# Side-chain replacements in a minibinder against Kineococcus gamma-glutamylcyclotransferase

A glutamate in the company of aromatic side chains marked this site on Kineococcus gamma-glutamylcyclotransferase, offering hydrogen bonds and ring packing in the same place. Every structure and binding effect described here was computed, and none was measured.

Target sequence: MPAYAAYATNLDPEKMSQKAPHSPLRSTGWLTDWRLTFGGEDRSFQGPIATVVEAPGEQVYVALYDLTEADEARLDAAEGMQMGLFRKIRVRVQTLDGDVVAWTYALDDYEGGLPTARYLGGLADAAEAGGAPHDYVLAMRARPCRSNDA

Starting binder, 91 residues: QDPEAILYLMFLETVYEALEDGDVDALKKFKKEYKKIANDFLKELGDPLDEDFDEFRDAHLFDLDNIIDRLEELKKDGDDDVDDIIDLFRH

Folding the sequences together gives this model.
């Protein structure tokens, strides 16, 4: 089964180990010709959540995990996959050891909306903890956002 | 409505509210109620709920244990920033 490619809060290996304790970090890399964005405004208490969309010439930093079946089921339950809002997509990840096929969660809905400053800051912190380049982390922190008091 | 969808929505609403209030006891109470409601779904819908429903229930019970432990640690430390706990529900 292909590795899981994390691009958001699961970039942080410490947080990921709490969710998926038997699923080690394999490596890191880039999802080339994709960009990170936000959507799913109907998530009633968190606002829009991170997703990826195809975007030639852009890239998304990812961490690759070897999920057990049990740990994947835990992630699926937490994401609410039974609600049909997310889908699993196959992606090509560029690593130092070559390209690998992985899968990731993507929103099956339109792009739109602004994350809260707190959520965006947490995403930047996760990218930093996951070893993302400094420029990538700074660009994440600088993205448009809305106030936490929404 | 789908029992899994019902349980998921109850889980999100209850957990998010308890995190806002810092209410560990509400989470412990909800864990017991979740087990009861899941078992009532099994009885009400008959035998055909499969291994996928058991796995779904057990995943949420696992998450509830983690959430309870983390909220207890935050309260012990006098910290009310629950964002690290909310990240347990986000990819």
């Amino acid at each position: 089964m292909p590795a899981y490619a994390a691009y958001a809060t699961n970039l942080d290996p410490e947080k990921m180990s709490q969710k998926a304790p038997h699923s080690p970090l394999r490596s890191t890399g880039w999802l080339t010709d994709w960009r990170l964005t936000f959507g799913g405004e109907d998530r009633s208490f968190q606002g829009p959540i991170a997703t990826v969309v195809e975007a030639p010439g852009e890239q998304v930093y990812v961490a690759l995990y070897d999920l057990t079946e049990a740990d994947e089921a835990r992630l699926d339950a937490a994401e609410g996959m039974q609600m049909g809002l997310f889908r699993k997509i196959r992606v090509r990840v560029q690593t130092l050891d070559g390209d690998v096929v992985a899968w990731t969660y993507a929103l099956d809905d339109y792009e739109g909306g602004l994350p809260t400053a707190r959520y965006l800051g947490g995403l930047a912190d996760a990218a930093e903890a996951g070893g993302a380049p400094h420029d990538y982390v700074l660009a994440m922190r600088a993205r448009p956002c809305r106030s936490n008091d929404a | 409505q789908d029992p899994e969808a019902i349980l998921y929505l109850m889980f999100l609403e209850t957990v998010y509210e308890a995190l806002e209030d810092g209410d560990v006891d509400a989470l412990k109470k909800f864990k017991k109620e979740y087990k009861k409601i899941a078992n009532d779904f099994l009885k009400e819908l008959g035998d055909p709920l499969d291994e996928d429903f058991d796995e779904f229930r057990d995943a949420h019970l696992f998450d509830l244990d983690n959430i309870i432990d983390r909220l207890e640690e935050l309260k012990k430390d006098g910290d009310d920033d629950v964002d690290d706990i909310i990240d347990l529900f986000r990819h």

The binder's terminal His91 hydrogen-bonded to that glutamate, Glu79, and to target Tyr7. Binder helix 1 lay against target Phe45, Gln82 and Met83, helix 3 against Arg74 and Ala77, and helix 4 against Lys15 and Arg118. Every replacement was made in the binder, and "the parent" means the best design at that point.

## Glycine in place of Ala59, glutamine in place of Phe62, glutamate in place of Asp63

This variant ranked lower than the parent. On helix 3, Ala59 and Phe62 had rested against target Arg74, with Phe62 also reaching Pro21. The variant could not be placed reliably, but losing a ring and loosening the helix with glycine were plausible costs.

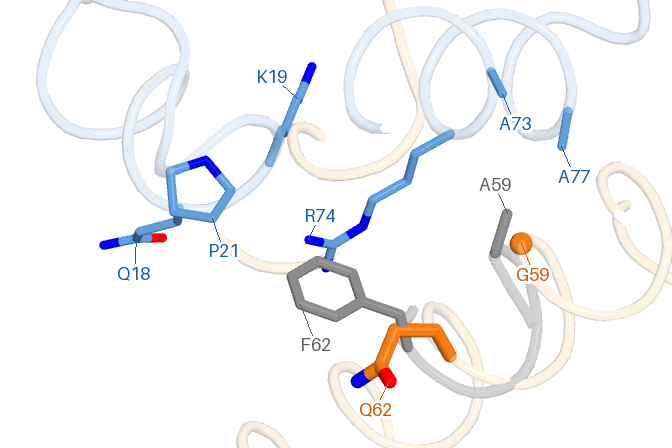
Glutamine in place of Phe62 and glycine in place of Ala59 near target Pro21 and Arg74, with old side chains gray, new ones orange and target residues blue. The close-ups each come from a single predicted structure, whose polar contacts are dashed; only those that persist from model to model count as bonds in the text.

## Lysine in place of Ala5, glutamine in place of Asn66, threonine in place of Phe89

Computed binding went down sharply. Ala5 had sat against target Met83, while Asn66 and Phe89 only grazed the target. A long, charged lysine may have suited the methionine poorly, although no dependable structure emerged to show it.

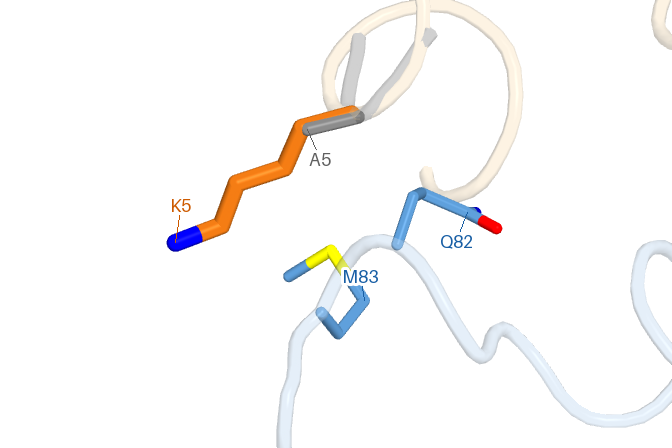
Lysine in place of Ala5, overlaid on the parent's pose near target Gln82 and Met83.

## Phenylalanine in place of both Leu12 and Leu88

The pair was predicted to be neutral, so the parent stayed. On helix 4, Phe88 lay against target Lys15, Gln18 and Lys19, where leucine had made little contact. However, Phe12 only brushed target Phe45, and binder His60 lost target Ala77, perhaps cancelling the gain.

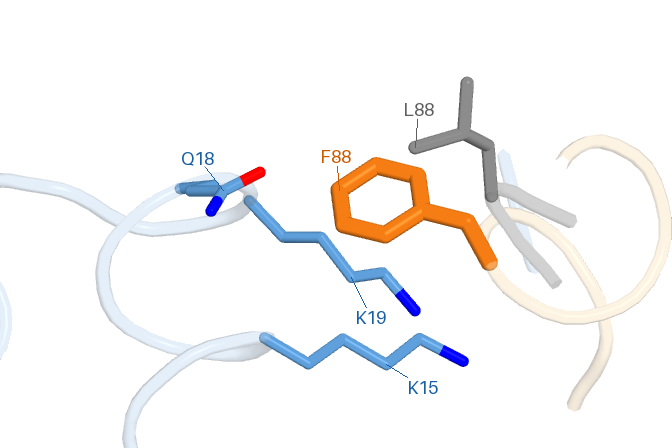
Phenylalanine in place of Leu88 near target Lys15, Gln18 and Lys19, with the parent overlaid on the new pose.

## Threonine in place of Tyr16, leucine in place of Phe62, tryptophan in place of Leu88

The ranking hardly moved. Trp88 hydrogen-bonded to target Gln18 and leaned on Lys19, but the smaller residues at 16 and 62 gave up contact with target Phe45, Gln46, Pro21 and Arg74. The added ring may have offset those removed.

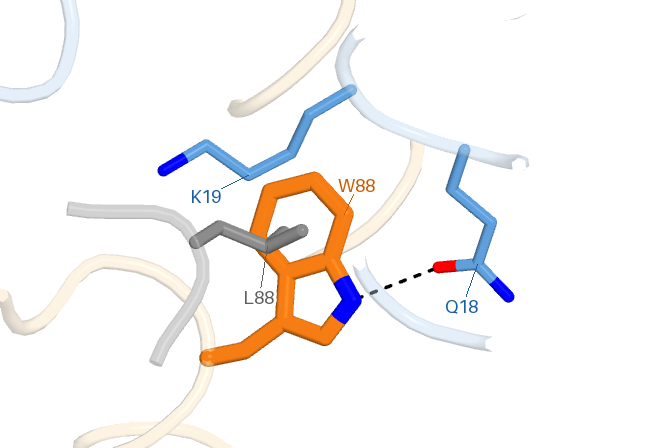
Tryptophan in place of Leu88 beside target Gln18 and Lys19.

## Phenylalanine in place of Leu12 and His91, glutamine in place of Leu88

Computed binding stayed about level. Phe91 lacked histidine's side-chain hydrogen bonds but still nestled among target Tyr7, Glu79, Phe86 and Tyr105, adding Ala8 and Ile49. Ring packing may have compensated, while contacts at 12 and 88 changed little.

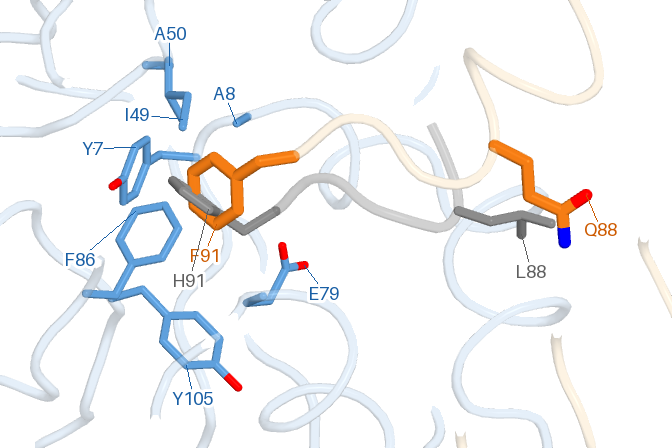
Phenylalanine in place of His91 and glutamine in place of Leu88, with target Tyr7, Glu79 and Phe86.

## Arginine in place of Leu12 and Asp81, asparagine in place of Asp84

These replacements were predicted to weaken binding. Leu12 had touched target Phe45, and Asp84 had formed a salt bridge with target Lys15. The new arrangement was uncertain, but a more positive binder probably suited the site's basic residues less well.

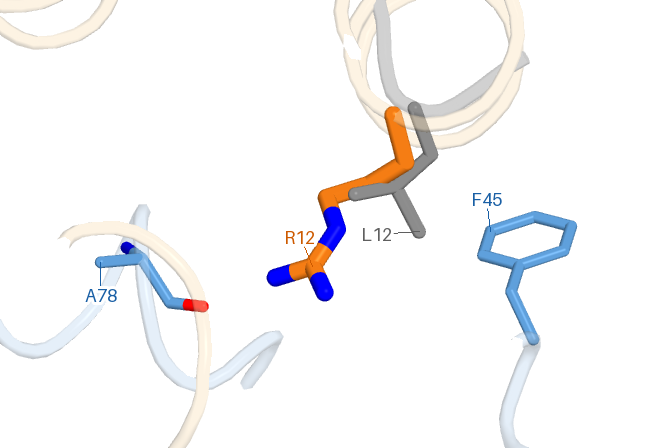
Arginine in place of Leu12 near target Phe45 and Ala78.

## Lysine in place of Glu4, histidine in place of Phe62, tyrosine in place of Asp81

The combination ranked lower. Glu4 had lain against target Gln82, and Phe62 against target Pro21 and Arg74. A smaller, more polar histidine might have covered that patch less well, but without a trustworthy model the cause stayed open.

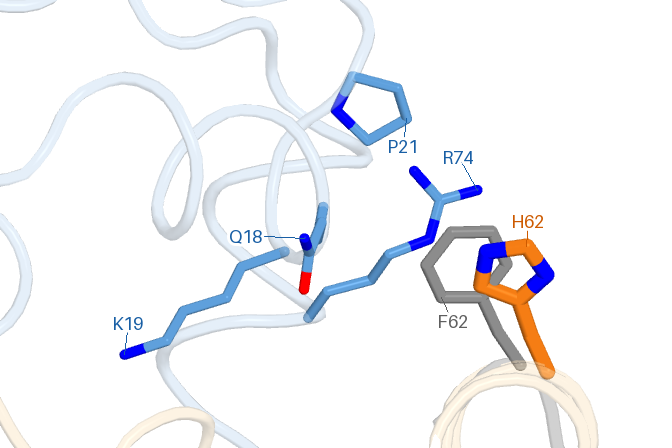
Histidine in place of Phe62, overlaid on the parent's pose near target Pro21 and Arg74.

## Arginine in place of Tyr8, lysine in place of His91

This pair was predicted to be deleterious. Tyr8 had covered target Glu79, Gly80, Gln82 and Met83, and His91 had occupied the aromatic pocket. No clear binding mode emerged, and flexible cations were probably poor substitutes for flat rings.

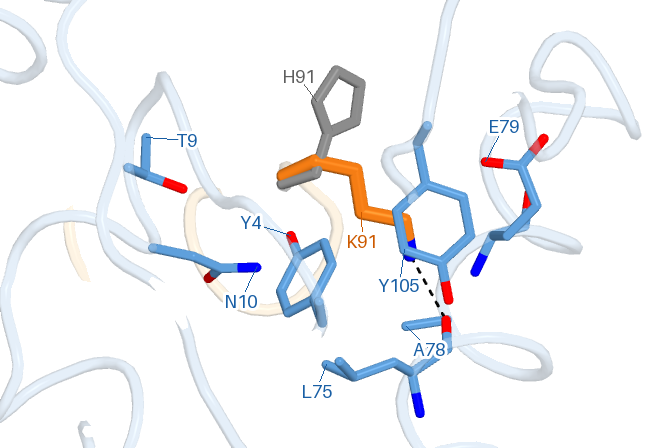
Lysine in place of His91 near target Thr9, Glu79 and Tyr105.

## Tyrosine in place of both Asp81 and Asp84

Computed binding went down. Asp81 had only skimmed target Arg118, whereas Asp84 had paired with target Lys15. The variant's placement was unresolved, but tyrosine could not have kept that salt bridge, which may have contributed.

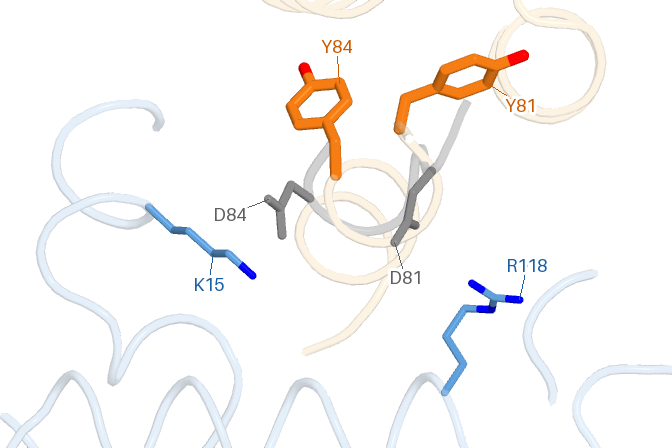
Tyrosine in place of Asp81 and Asp84, overlaid on the parent's pose near target Lys15 and Arg118.

## Asparagine in place of Asp81, tyrosine in place of Asp83 and His91

The variant ranked lower than the starting design, still the parent. Asp83 had formed a salt bridge with target Arg118. Losing that charge, or crowding the His91 pocket with a hydroxyl-bearing ring, could have hurt, though the modelled complex was too uncertain to tell.

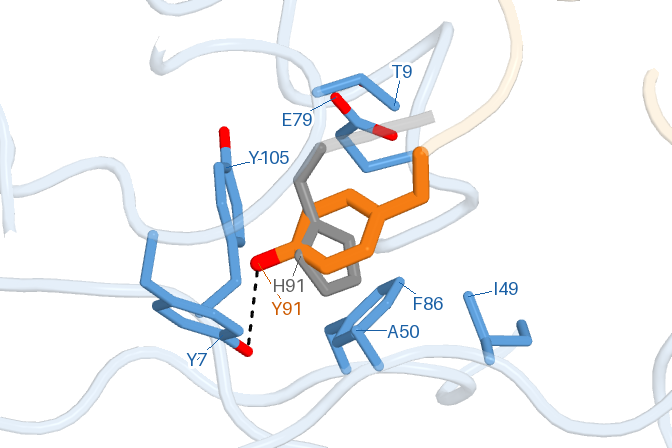
Tyrosine in place of His91 among target Tyr7, Glu79, Phe86 and Tyr105.

## Tyrosine in place of Phe62, asparagine in place of Asp63

Computed binding went up greatly, and this variant became the parent. Tyr62 kept the ring against target Pro21 and Arg74. Asn63 hydrogen-bonded to the backbone of Arg74, a residue that aspartate had scarcely reached. An amide can donate to a backbone carbonyl where a carboxylate cannot, a plausible explanation, although neither replacement was tried alone.

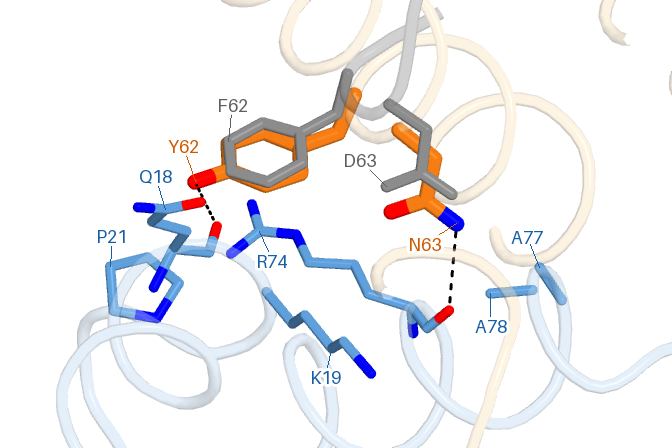
Tyrosine in place of Phe62 and asparagine in place of Asp63 near target Pro21 and Arg74.

## Tryptophan in place of Tyr8, glutamate in place of Asp52, valine in place of Asn66

This set ranked higher and was carried forward as the new parent. Trp8 hydrogen-bonded to the backbone of target Gly80 while staying against Met83, and binder Phe11 and Leu12 gained contact with target Met81. Glu52 made no lasting contact, and Val66 gave up a hydrogen bond to the target's Gln18 backbone. Better seating of helix 1 may have outweighed the losses.

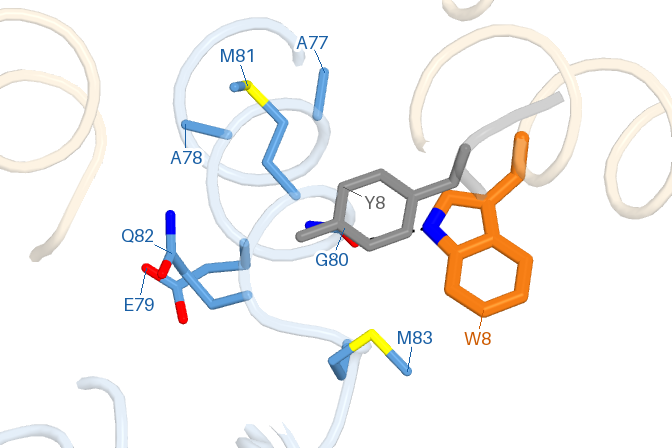
Tryptophan in place of Tyr8 beside target Gly80, Met81 and Met83.

## Glycine in place of Ala5, glutamate in place of Asp84

The predicted effect was neutral. In this parent, neither position held a stable target contact, and Glu84 kept the negative charge while just reaching target Arg118.

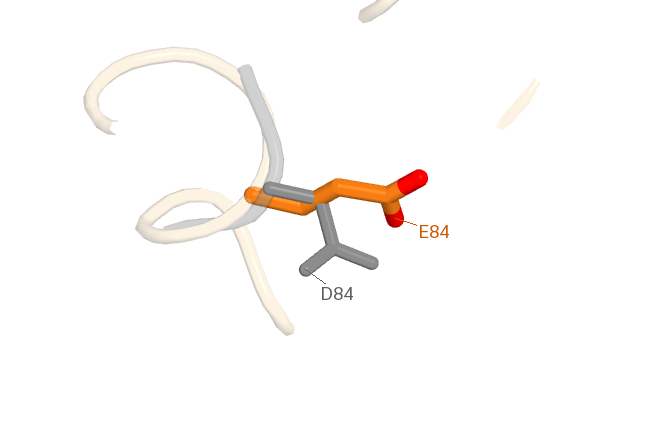
Glutamate in place of Asp84, with no target residue close enough to draw.

## Tryptophan in place of Asp87, methionine in place of Arg90

Together these were predicted to weaken binding. Trp87 spread over target Thr9, Lys15, Tyr119 and Gly122 but forfeited the salt bridge to Arg118. Met90 kept target Tyr119 and lost Gln82, and binder Trp8 lost its hydrogen bond. The extra packing apparently did not repay those losses.

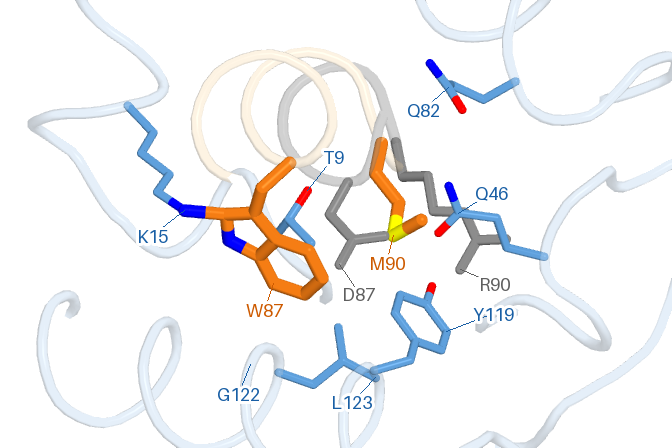
Tryptophan in place of Asp87 and methionine in place of Arg90 near target Thr9, Lys15 and Tyr119.

## Serine in place of Asp2, methionine in place of Leu9, aspartate in place of Glu13

This variant ranked lower. None of these positions steadily touched the target before or after, so their own contacts did not explain it. Elsewhere, binder Leu12 lost target Met83, and the binder's Phe89 backbone lost a hydrogen bond to target Gln82.

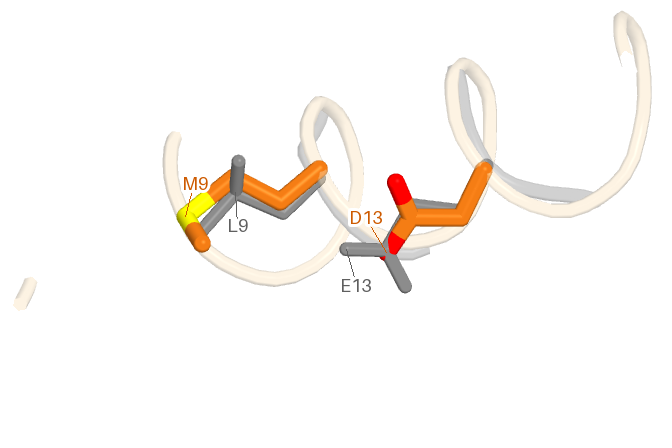
Methionine in place of Leu9 and aspartate in place of Glu13, with no target residue within drawing range.

## Lysine in place of Ile67, asparagine in place of His91

Computed binding went down. Ile67 had rested on target Met81, a contact that Lys67 lacked and binder Phe11 and Leu12 also lost. Asn91 still hydrogen-bonded to target Tyr7, but lost the bond to Glu79 and the packing against Tyr105. Either region could have been responsible.

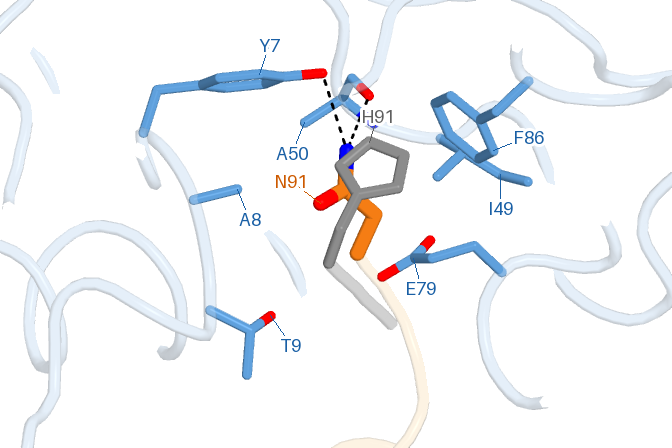
Asparagine in place of His91 near target Tyr7, Ala50 and Glu79.

## Glutamine in place of Arg70, arginine in place of Asp81, tyrosine in place of Arg90

The set was predicted to be strongly deleterious. Contacts explained little, since Gln70 kept the hydrogen bond to target Gln18 and Tyr90 stayed against target Gln82 and Tyr119. Reversing the charge at binder position 81, near target Arg118, was one possible cost.

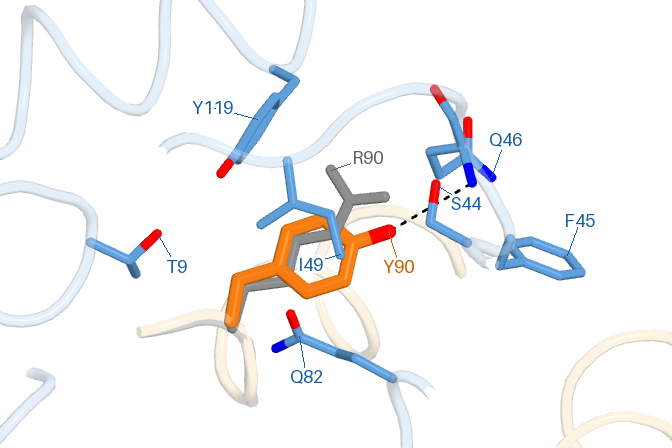
Tyrosine in place of Arg90 near target Ile49, Gln82 and Tyr119.

## Asparagine in place of His60, glycine in place of Ile67, glutamine in place of His91

This variant ranked far lower. Asn60 only grazed target Ala77, Gly67 lost target Met81, and Gln91 lacked histidine's hydrogen bonds to target Tyr7 and Glu79. The binder shifted, perhaps because several supports went at once.

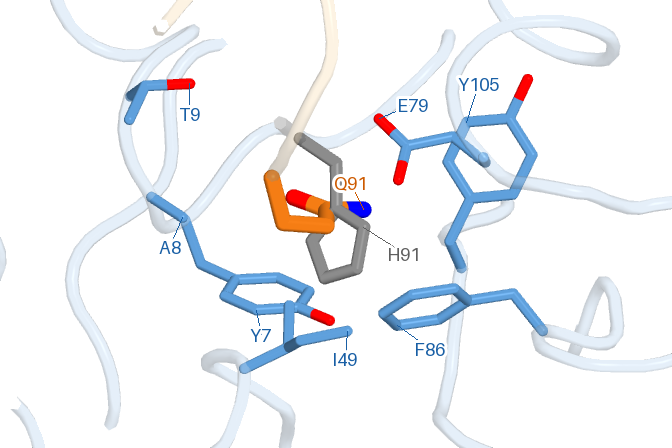
Glutamine in place of His91 near target Tyr7, Glu79 and Phe86.

## The best design and what the predictions favored

The best design ranked far higher than the start. It carried tryptophan in place of Tyr8, glutamate in place of Asp52, tyrosine in place of Phe62, asparagine in place of Asp63 and valine in place of Asn66.

Final sequence: QDPEAILWLMFLETVYEALEDGDVDALKKFKKEYKKIANDFLKELGDPLDEEFDEFRDAHLYNLDVIIDRLEELKKDGDDDVDDIIDLFRH

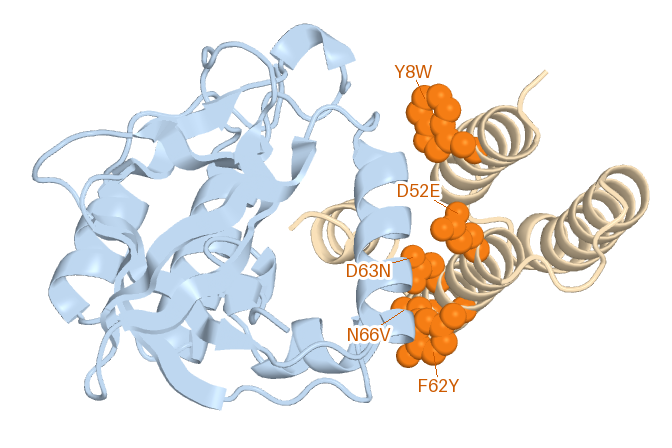
The final complex, with the target pale blue, the binder pale orange and side chains that differ from the start as orange spheres.

Because replacements always came in groups, preferences at single positions remained inferences. The predictions favored a compact ring at binder position 91, with histidine both packing in the pocket and bonding to target Tyr7 and Glu79. Phenylalanine appeared tolerable there, whereas lysine, tyrosine, asparagine and glutamine occurred only in lower-ranked variants.

They also favored an aromatic residue at 62 beside a hydrogen-bond donor at 63, facing target Arg74, and tryptophan at 8 with nonpolar residues at 11, 12 and 67 around target Met81 and Met83. Aspartates at 83 and 87 suited target Arg118, and position 88 accepted varied side chains. The changes to avoid, by these predictions, were cations at the nonpolar contacts, glycine in helix 3, and removal of acidic side chains between binder positions 81 and 87.